The target was a bacterial MmgE/PrpD N-terminal domain-containing protein, possibly just one domain of it.

Target sequence: MAAKLVVLDTIGAILGGSNLPENVKLAQLAANTGGKGRSTLLGQPGSSTAVFAALSNATAGVSLEMDEGNRLGGGHAAIHVVPAALAIAEELGSSGKEFMESVIVAYEVTSRIGSGTVVKDTVHSHGTWGTIGSAVATAKLMNFDSDKIKTTINLAASMSPANTWTPCLEGATIRNLYPGRSGFQGIMAAHLTDCGFTGLEEGPFGYLL

The starting design was a 73-residue minibinder: MKYIEKLSEEDQEELEEEVEEFLEENPDSDFDTFDMSLLRFVIKILTKFSKKLGLDSHGEISEFLEEFLEEFF

Folding the sequences together gives this model.
């Protein structure tokens, strides 16, 4: 019940932001450069590969909240996870049940990472949990087993640098791209796991120093 | 019906016709099963009719979505 409402609310946010000038251009970039795919560019004509659709849609979905000065509360993980999960589910032809399960699992993992409970032993970072969330959703939809999901998490953690709040405070529109980047990089982390790449055993940032 | 009533009579008929066609093609679809066909249909409806209504905020689009689902599903 609650997860379905979060998904629908996220779709509403994407559609609300989809016609902003930068987001129209980003959707055009996705359609023209992102490759042929069947992942929907919400609010715009055409489709793209899952990676570029997630980039475009998540960026649109956060844009009105930044323009109004609002922050996503408990829904902040949703804008990182839902666009990626939707794009991958469309690409793979996943069932609605598989889609919803991927979102729920990704949200649970990102919530644990945010609290520092799960991450302290394997994955460590503030600001990387959105990328990890989209990576978990993708890996779940691709039917990875637990070992591959762990590898995917470790890759995703290294692929997303820590963000600062400075762009939000200065009004720089790069902040709107953070969820788009999370979707893009999380999907790629799952694909790179399939290519045979591995991540750091204890997760990202800090422990290598 | 806060939003649907604001559509022109022609647009209301079009909305009803699209819902009828979807349900004819997807007779077992409902919100509780939450299949991908319903989700794609909802995206299509929101895209088309939010534009006709001039809705440009997250809150308004979400309210229209809730009204739409209550009315037809």
């Amino acid at each position: 019940m609650a997860a379905k409402l979060v998904v629908l609310d996220t779709i509403g946010a994407i559609l609300g932001g989809s016609n902003l000038p930068e987001n129209v251009k980003l959707a055009q970039l996705a359609a023209n450069t992102g490759g042929k795919g069947r992942s929907t560019l919400l609010g715009q004509p055409g489709s793209s590969t899952a990676v570029f659709a997630a980039l475009s849609n998540a960026t649109a979905g956060v844009s009105l909240e930044m323009d109004e000065g609002n922050r996503l509360g408990g829904g902040h993980a949703a804008i990182h996870v839902v666009p990626a999960a939707l794009a991958i589910a469309e690409e793979l032809g996943s069932s609605g049940k598989e889609f919803m399960e991927s979102v729920i699992v990704a949200y649970e993992v990102t919530s644990r990472i945010g609290s520092g409970t799960v991450v302290k032993d394997t994955v460590h970072s503030h600001g990387t949990w959105g990328t990890i969330g989209s990576a978990v959703a993708t890996a779940k939809l691709m039917n990875f087993d637990s070992d591959k999901i762990k590898t995917t998490i470790n890759l995703a953690a290294s692929m997303s640098p820590a963000n600062t709040w400075t762009p939000c405070l200065e009004g720089a529109t790069i902040r709107n791209l953070y969820p788009g980047r999370s979707g893009f990089q999380g999907i790629m982390a799952a694909h790179l796991t399939d290519c045979g790449f591995t991540g750091l055993e204890e997760g990202p940032f800090g422990y290598l120093l | 019906m806060k939003y649907i009533e604001k559509l022109s009579e022609e647009d209301q008929e079009e909305l009803e016709e699209e819902v009828e066609e979807f349900l004819e093609e997807n007779p077992d679809s409902d919100f509780d099963t939450f299949d991908m066909s319903l989700l794609r249909f909802v995206i299509k409806i929101l895209t088309k009719f939010s534009k006709k209504l001039g809705l440009d905020s997250h809150g308004e689009i979400s309210e229209f979505l809730e009204e739409f689902l209550e009315e037809f599903f």

A binder loop laid Phe31 and Phe34 against the target's Lys4 and Leu8. From the binder's second helix, Met36, Leu39 and Ile43 covered a nonpolar patch around target Ile11 and Phe99, while Arg40 formed a salt bridge with target Glu90. From the third helix, His58 and Ser62 hydrogen-bonded to target Asp9. All the structures and binding changes we will look at came from computation, and none was measured.

## Candidate 1

We began with Leu39Phe and Leu69Met. Leu39, in the second helix, rested against target Ile11 and Phe99, while Leu69 grazed target Leu8. The pair was predicted to destabilize the complex greatly. Phe39 additionally reached target Val7 and Leu86, but the binder's Phe34 lost Val7, and Met69 had no steady partner. The ring may have crowded its neighbor.

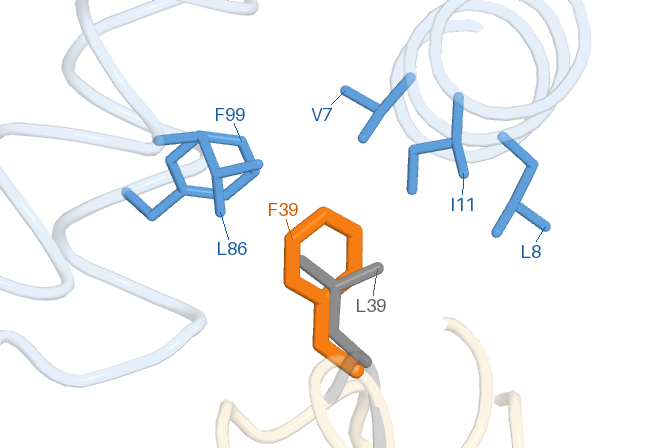
Leu39Phe near target Val7, Ile11, Leu86 and Phe99, with the old side chain gray, the new one orange and target residues blue. In every panel, a dashed line is a polar contact in that particular model; the text goes by what most predictions agree on, which may be fewer bonds.

## Candidate 2

Next came Phe34Tyr and Asp56Glu, both in loops. Phe34 lay among target Lys4, Val7, Leu8, Phe99 and Met100; Asp56 skimmed target Gly16 and Leu64. This candidate ranked lower. Both new residues kept the same partners, so contacts offered no explanation, though a hydroxyl may be costly in such greasy surroundings.

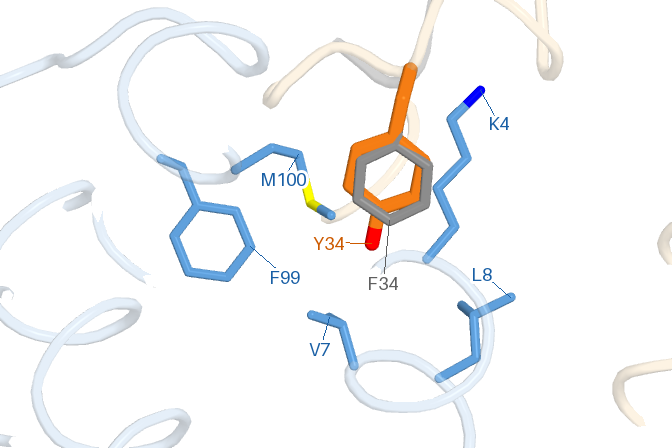
Phe34Tyr among target Lys4, Val7, Leu8, Phe99 and Met100.

## Candidate 3

Asp56Asn removed a charge near target Gly16 and Leu64, and Leu65Met altered a third-helix contact with target Leu8. Together they were computed to be favorable, and this became the current lead. The partners stayed the same, leaving the cause open: perhaps the neutral amide, perhaps the flexible methionine.

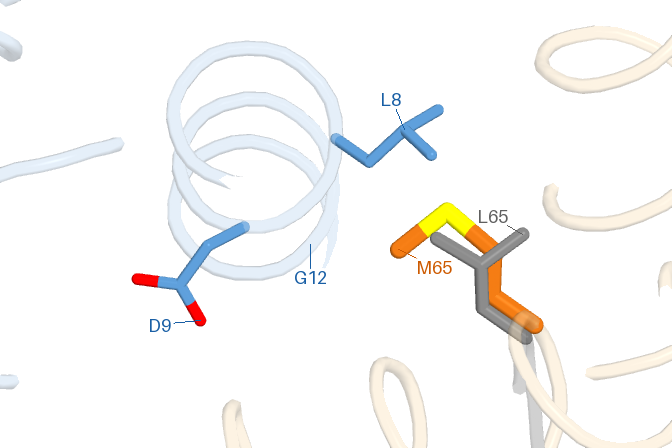
Leu65Met beside target Leu8, Asp9 and Gly12.

## Candidate 4

Phe34Thr replaced the ring against target Lys4, Val7, Leu8 and Met100, and Leu69Phe enlarged a residue just brushing target Leu8. The candidate ranked far below the current lead. Thr34 instead made backbone hydrogen bonds with target Gly96 and Lys97, and Phe69 found no lasting contact. Those bonds probably could not repay the lost hydrophobic burial.

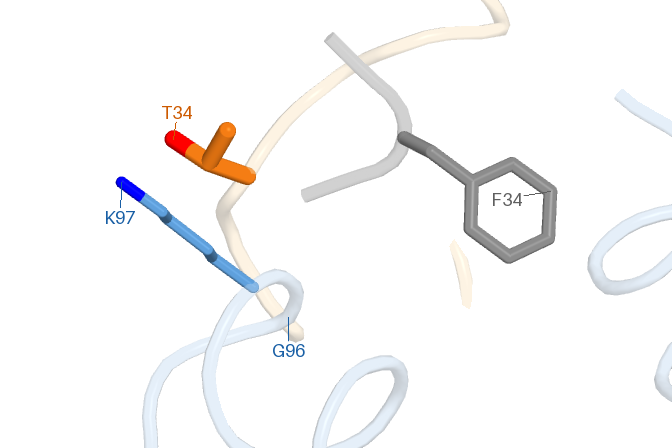
Phe34Thr with target Gly96 and Lys97, the old binder laid onto the new pose.

## Candidate 5

Here the edits were Leu39Ile, Ile45Met and Ser62Thr. Leu39 touched target Ile11 and Phe99, Ile45 had no steady partner, and Ser62 now only grazed target Asp9 and Gly12. The set was predicted to stabilize the complex, and all three were carried forward. Ile39 kept only Phe99, the other two gained nothing, and the binder's Leu69 settled against target Leu8. A subtle repacking may have helped, but no single edit could be credited.

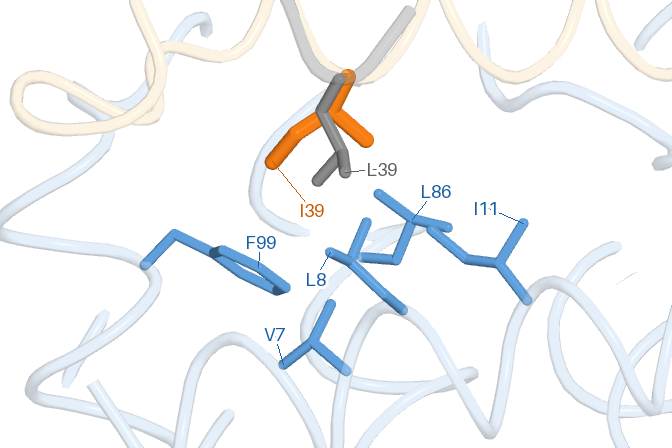
Leu39Ile near target Val7, Leu8, Ile11, Leu86 and Phe99.

## Candidate 6

Phe34Leu shrank the loop residue beside target Val7 and Leu8, while Ile61Thr made a third-helix contact with target Leu15 more polar. The result was computed to be unfavorable. Thr61 gained a hydrogen bond to the target's Gly12 backbone, but Leu34 lost Val7, and the binder's Phe31 no longer leaned on target Lys4. Looser nonpolar packing likely outweighed the new bond.

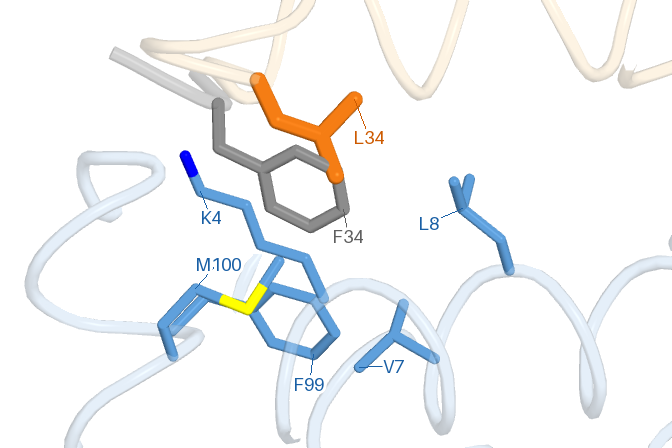
Phe34Leu among target Lys4, Val7, Leu8, Phe99 and Met100.

## Candidate 7

The same positions, facing target Leu8 and Leu15 respectively, then received Phe34Ser and Ile61Trp. This candidate ranked much lower. It could not be placed reliably on the target, so its contacts were unknown. Serine might have left a cavity, or tryptophan might have lacked room.

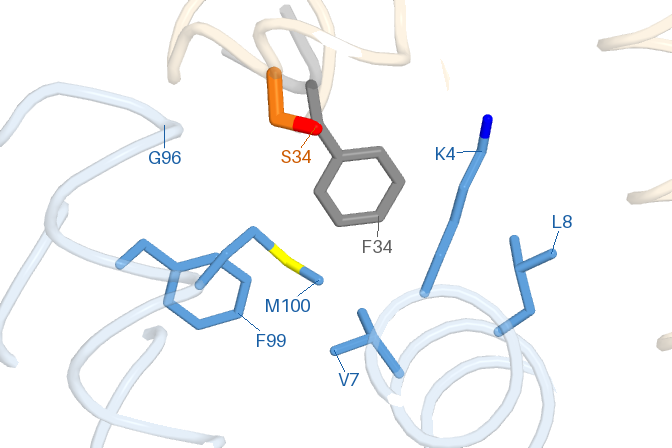
Phe34Ser with target Lys4, Val7, Leu8, Gly96, Phe99 and Met100.

## Candidate 8

Ile39Leu restored the original residue beside target Phe99, and Met65Ser shortened a side chain that now spanned target Leu8 and Ile11. The combination was predicted to destabilize the complex. Leu39 regained Ile11 and the binder's Thr62 hydrogen-bonded to target Asp9, but Ser65 scarcely reached Leu8. Losing methionine's nonpolar cover was a plausible cause.

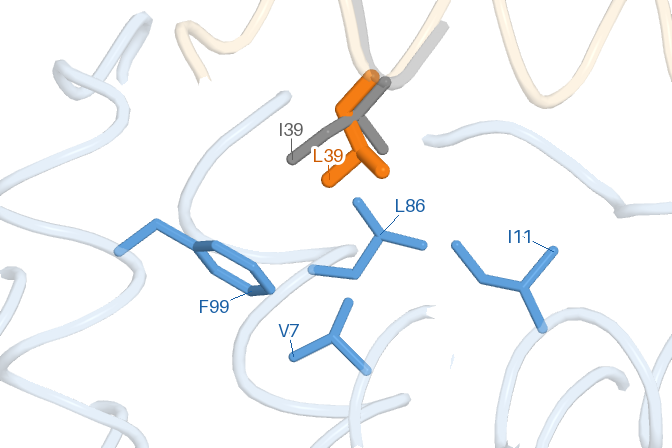
Ile39Leu near target Val7, Ile11, Leu86 and Phe99.

## Candidate 9

Asp35Ser changed a loop residue at the edge of target Gly96, and Leu46Met a second-helix residue resting on target Leu15. The candidate ranked higher and took over as the current lead. Ser35 stayed marginal and Met46 eased away from Leu15, while the binder's His58 nestled against target Asp9. That closer fit, or shedding a charge, may have contributed.

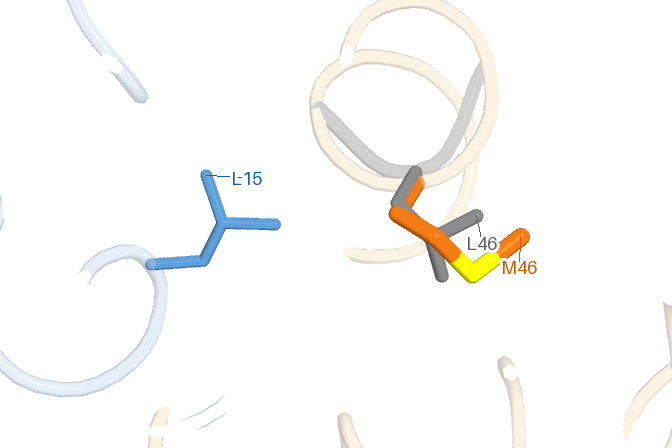
Leu46Met beside target Leu15.

## Candidate 10

Phe34Tyr, at the site around target Val7 and Leu8, was now paired with His58Asp. His58 hydrogen-bonded to target Asp9 and Glu65 and lay over Gly12 and Ala13. The pair was computed to be strongly unfavorable. Tyr34 kept the ring's partners, but Asp58 lost the hydrogen bonds and put a negative charge near target Glu65. Repulsion probably added to any cost of the tyrosine.

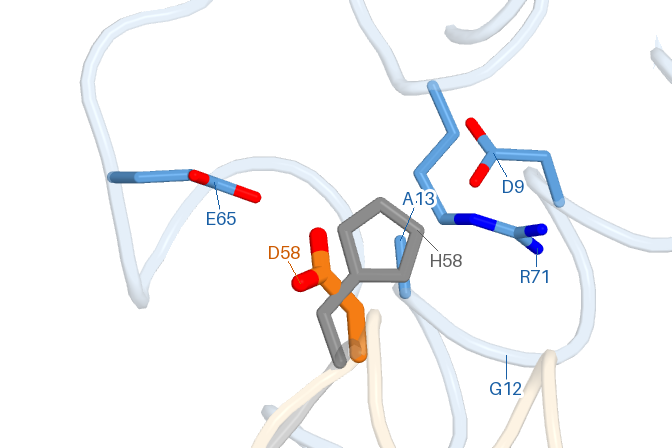
His58Asp among target Asp9, Gly12, Ala13, Glu65 and Arg71.

## Candidate 11

We turn to Ile43Arg, Gly59Asp and Glu66Leu. Ile43 sat against target Ile11 and Leu42; in the third helix, Gly59 grazed target Arg71 and Glu66 formed a salt bridge with it. A large destabilization of the complex was predicted. Asp59 took over the bridge from position 66, while Arg43 hydrogen-bonded to target Thr40 but left Ile11. A charge in place of that hydrophobic contact was the likely problem.

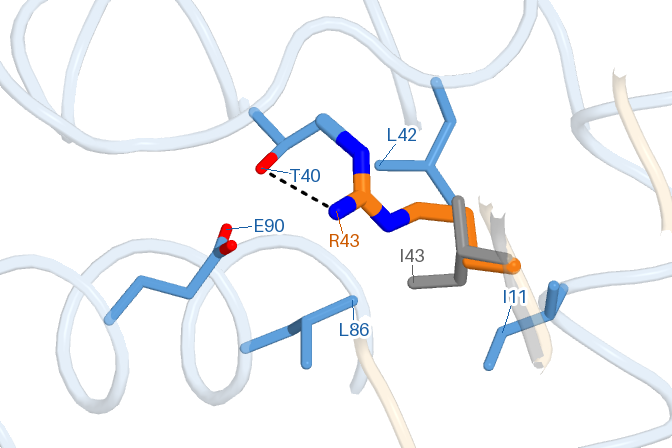
Ile43Arg near target Ile11, Thr40, Leu42, Leu86 and Glu90.

## Candidate 12

Phe31Leu trimmed the loop ring lying on target Lys4 and Leu8, and Ile39Ala trimmed the contact with target Phe99. This one ranked below the current lead. Leu31 retained only its backbone hydrogen bond to Lys4, Ala39 made no steady contact, and the binder's links to target Arg71 disappeared. Both replacements seemed too small.

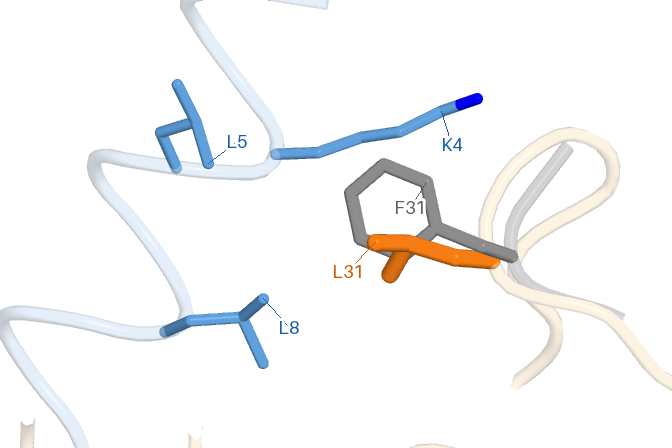
Phe31Leu beside target Lys4, Leu5 and Leu8.

## Candidate 13

Phe34Glu put a charge where the ring met target Lys4, Val7, Leu8 and Met100, and Ile43Met lengthened the residue on target Ile11 and Leu42. The edits were computed to be unfavorable. Met43 added target Leu86, but Glu34 held only Met100, and the Arg71 contacts went again. The carboxylate probably suited this nonpolar site poorly.

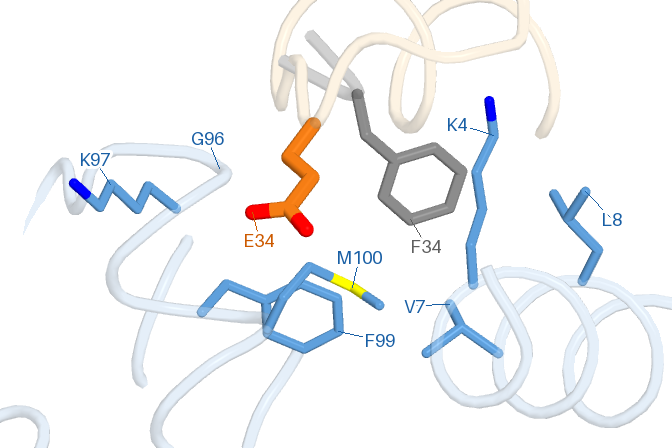
Phe34Glu among target Lys4, Val7, Leu8, Phe99 and Met100.

## Candidate 14

Met36His, Arg40Asn and Asn56Ser came together. Met36 touched target Ala89 and Phe99, Arg40 paired with target Glu90, and Asn56 skimmed target Gly16 and Leu64. The candidate fell far lower in the ranking. His36 traded Phe99 for Glu90, Asn40 could not sustain the salt bridge, and Ser56 remained peripheral. The second helix had apparently lost both hydrophobic and electrostatic support.

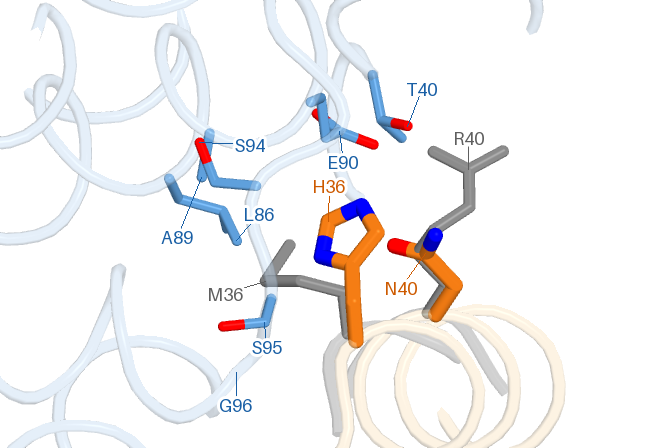
Met36His and Arg40Asn near target Leu86, Ala89, Glu90 and Gly96.

## Candidate 15

Then came Phe34Met, Thr62Asn and Phe64Leu. Phe34 occupied its site around target Val7 and Leu8, Thr62 now leaned on target Arg71, and Phe64 had no steady partner. The candidate ranked about level, and the current lead stayed. Met34 kept target Lys4, Leu8 and Met100 but lost Val7, while Asn62 hydrogen-bonded to target Asp9. Methionine may have been a passable substitute, or the new bond may have masked its cost.

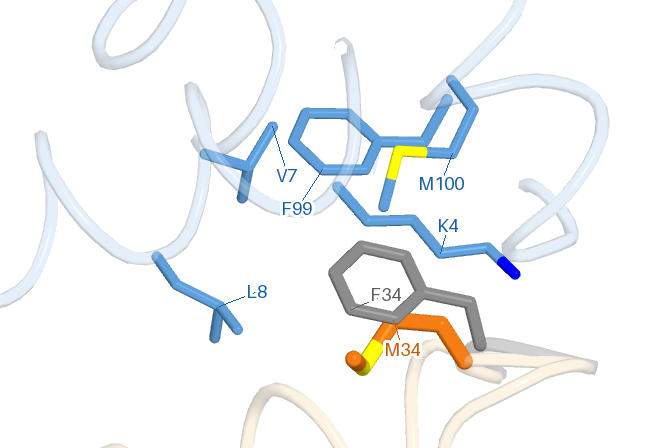
Phe34Met among target Lys4, Val7, Leu8, Phe99 and Met100.

## Candidate 16

Phe34Tyr, again at the site around target Val7, accompanied Ser57Tyr, at a loop position brushing target Gly16. These were predicted to destabilize the complex severely. Tyr34 lost Val7, Tyr57 found no stable partner, and the binder's His58 lost its hydrogen bond to the target's Asp9 backbone. The bulky Tyr57 may have disturbed the neighboring histidine.

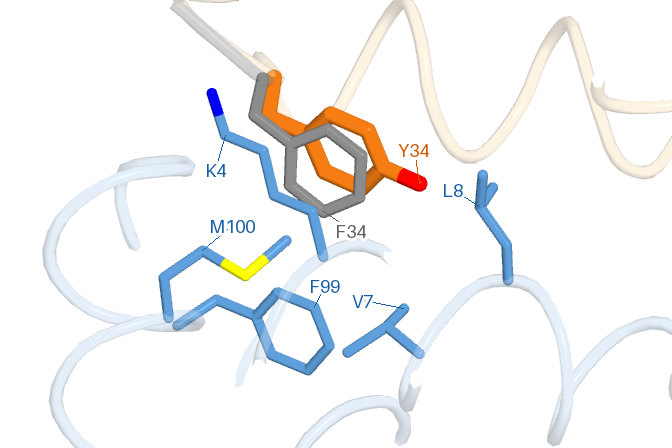
Phe34Tyr with target Lys4, Val7, Leu8, Phe99 and Met100.

## Candidate 17

Met36Tyr, Met46Val and Thr62Pro changed residues that met the target at Ala89 and Phe99, lightly at Leu15, and at Arg71, respectively. The outcome was computed to be highly unfavorable, and no trustworthy arrangement of the complex emerged. Proline could have disrupted the third helix, and tyrosine could have been too bulky, but neither idea was tested alone.

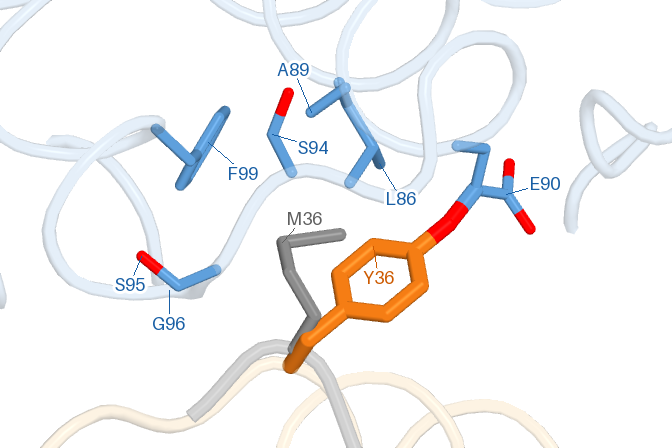
Met36Tyr near target Leu86, Ala89, Glu90, Gly96 and Phe99.

## Candidate 18

Thr47Asn altered a second-helix contact with target Gly43, and Glu66Gln neutralized the partner of target Arg71. The ranking hardly moved, and neither edit was kept. Asn47 still touched Gly43, and the salt bridge vanished, but the binder's Lys51 gained a hydrogen bond to Gly43's backbone. The bridge may have been dispensable, or offset by that bond.

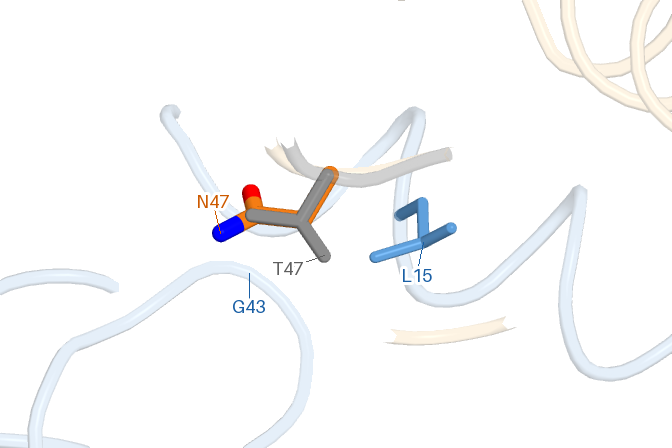
Thr47Asn near target Leu15 and Gly43.

## The resulting design

The best design was candidate 9, carrying Asp35Ser, Leu39Ile, Ile45Met, Leu46Met, Asp56Asn, Ser62Thr and Leu65Met. It ranked far higher than the start, with a confidently predicted interface.

Final sequence: MKYIEKLSEEDQEELEEEVEEFLEENPDSDFDTFSMSLIRFVIKMMTKFSKKLGLNSHGEITEFMEEFLEEFF

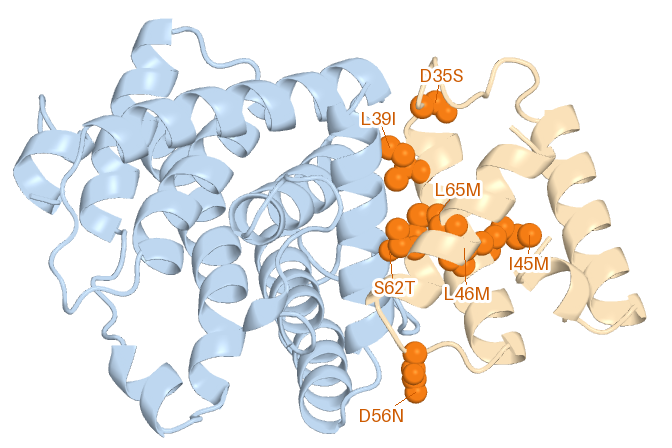
The final complex, target pale blue and binder pale orange, with side chains that differ from the start as orange spheres.

So what did this target want? Edits always came in groups, so each preference remains an inference. The predictions favored well-fitted nonpolar cover over target Val7, Leu8, Ile11, Leu15 and Phe99. On the binder, that meant phenylalanine at 31 and 34, with methionine possibly tolerable at 34, methionine at 36 and 65, and isoleucine at 39, 43 and 61. Around that core, they favored the binder's His58 between target Asp9 and Glu65, and its Arg40 opposite target Glu90. Binder positions 47, 62 and 66 appeared to accept polar amides.

The predictions argued against small or polar residues in the core, tyrosine at 34, added aromatic bulk at 36, 39, 57 or 61, a negative charge at 58, and proline in the third helix. Above all, they favored preserving hydrophobic packing over trading it for a new hydrogen bond.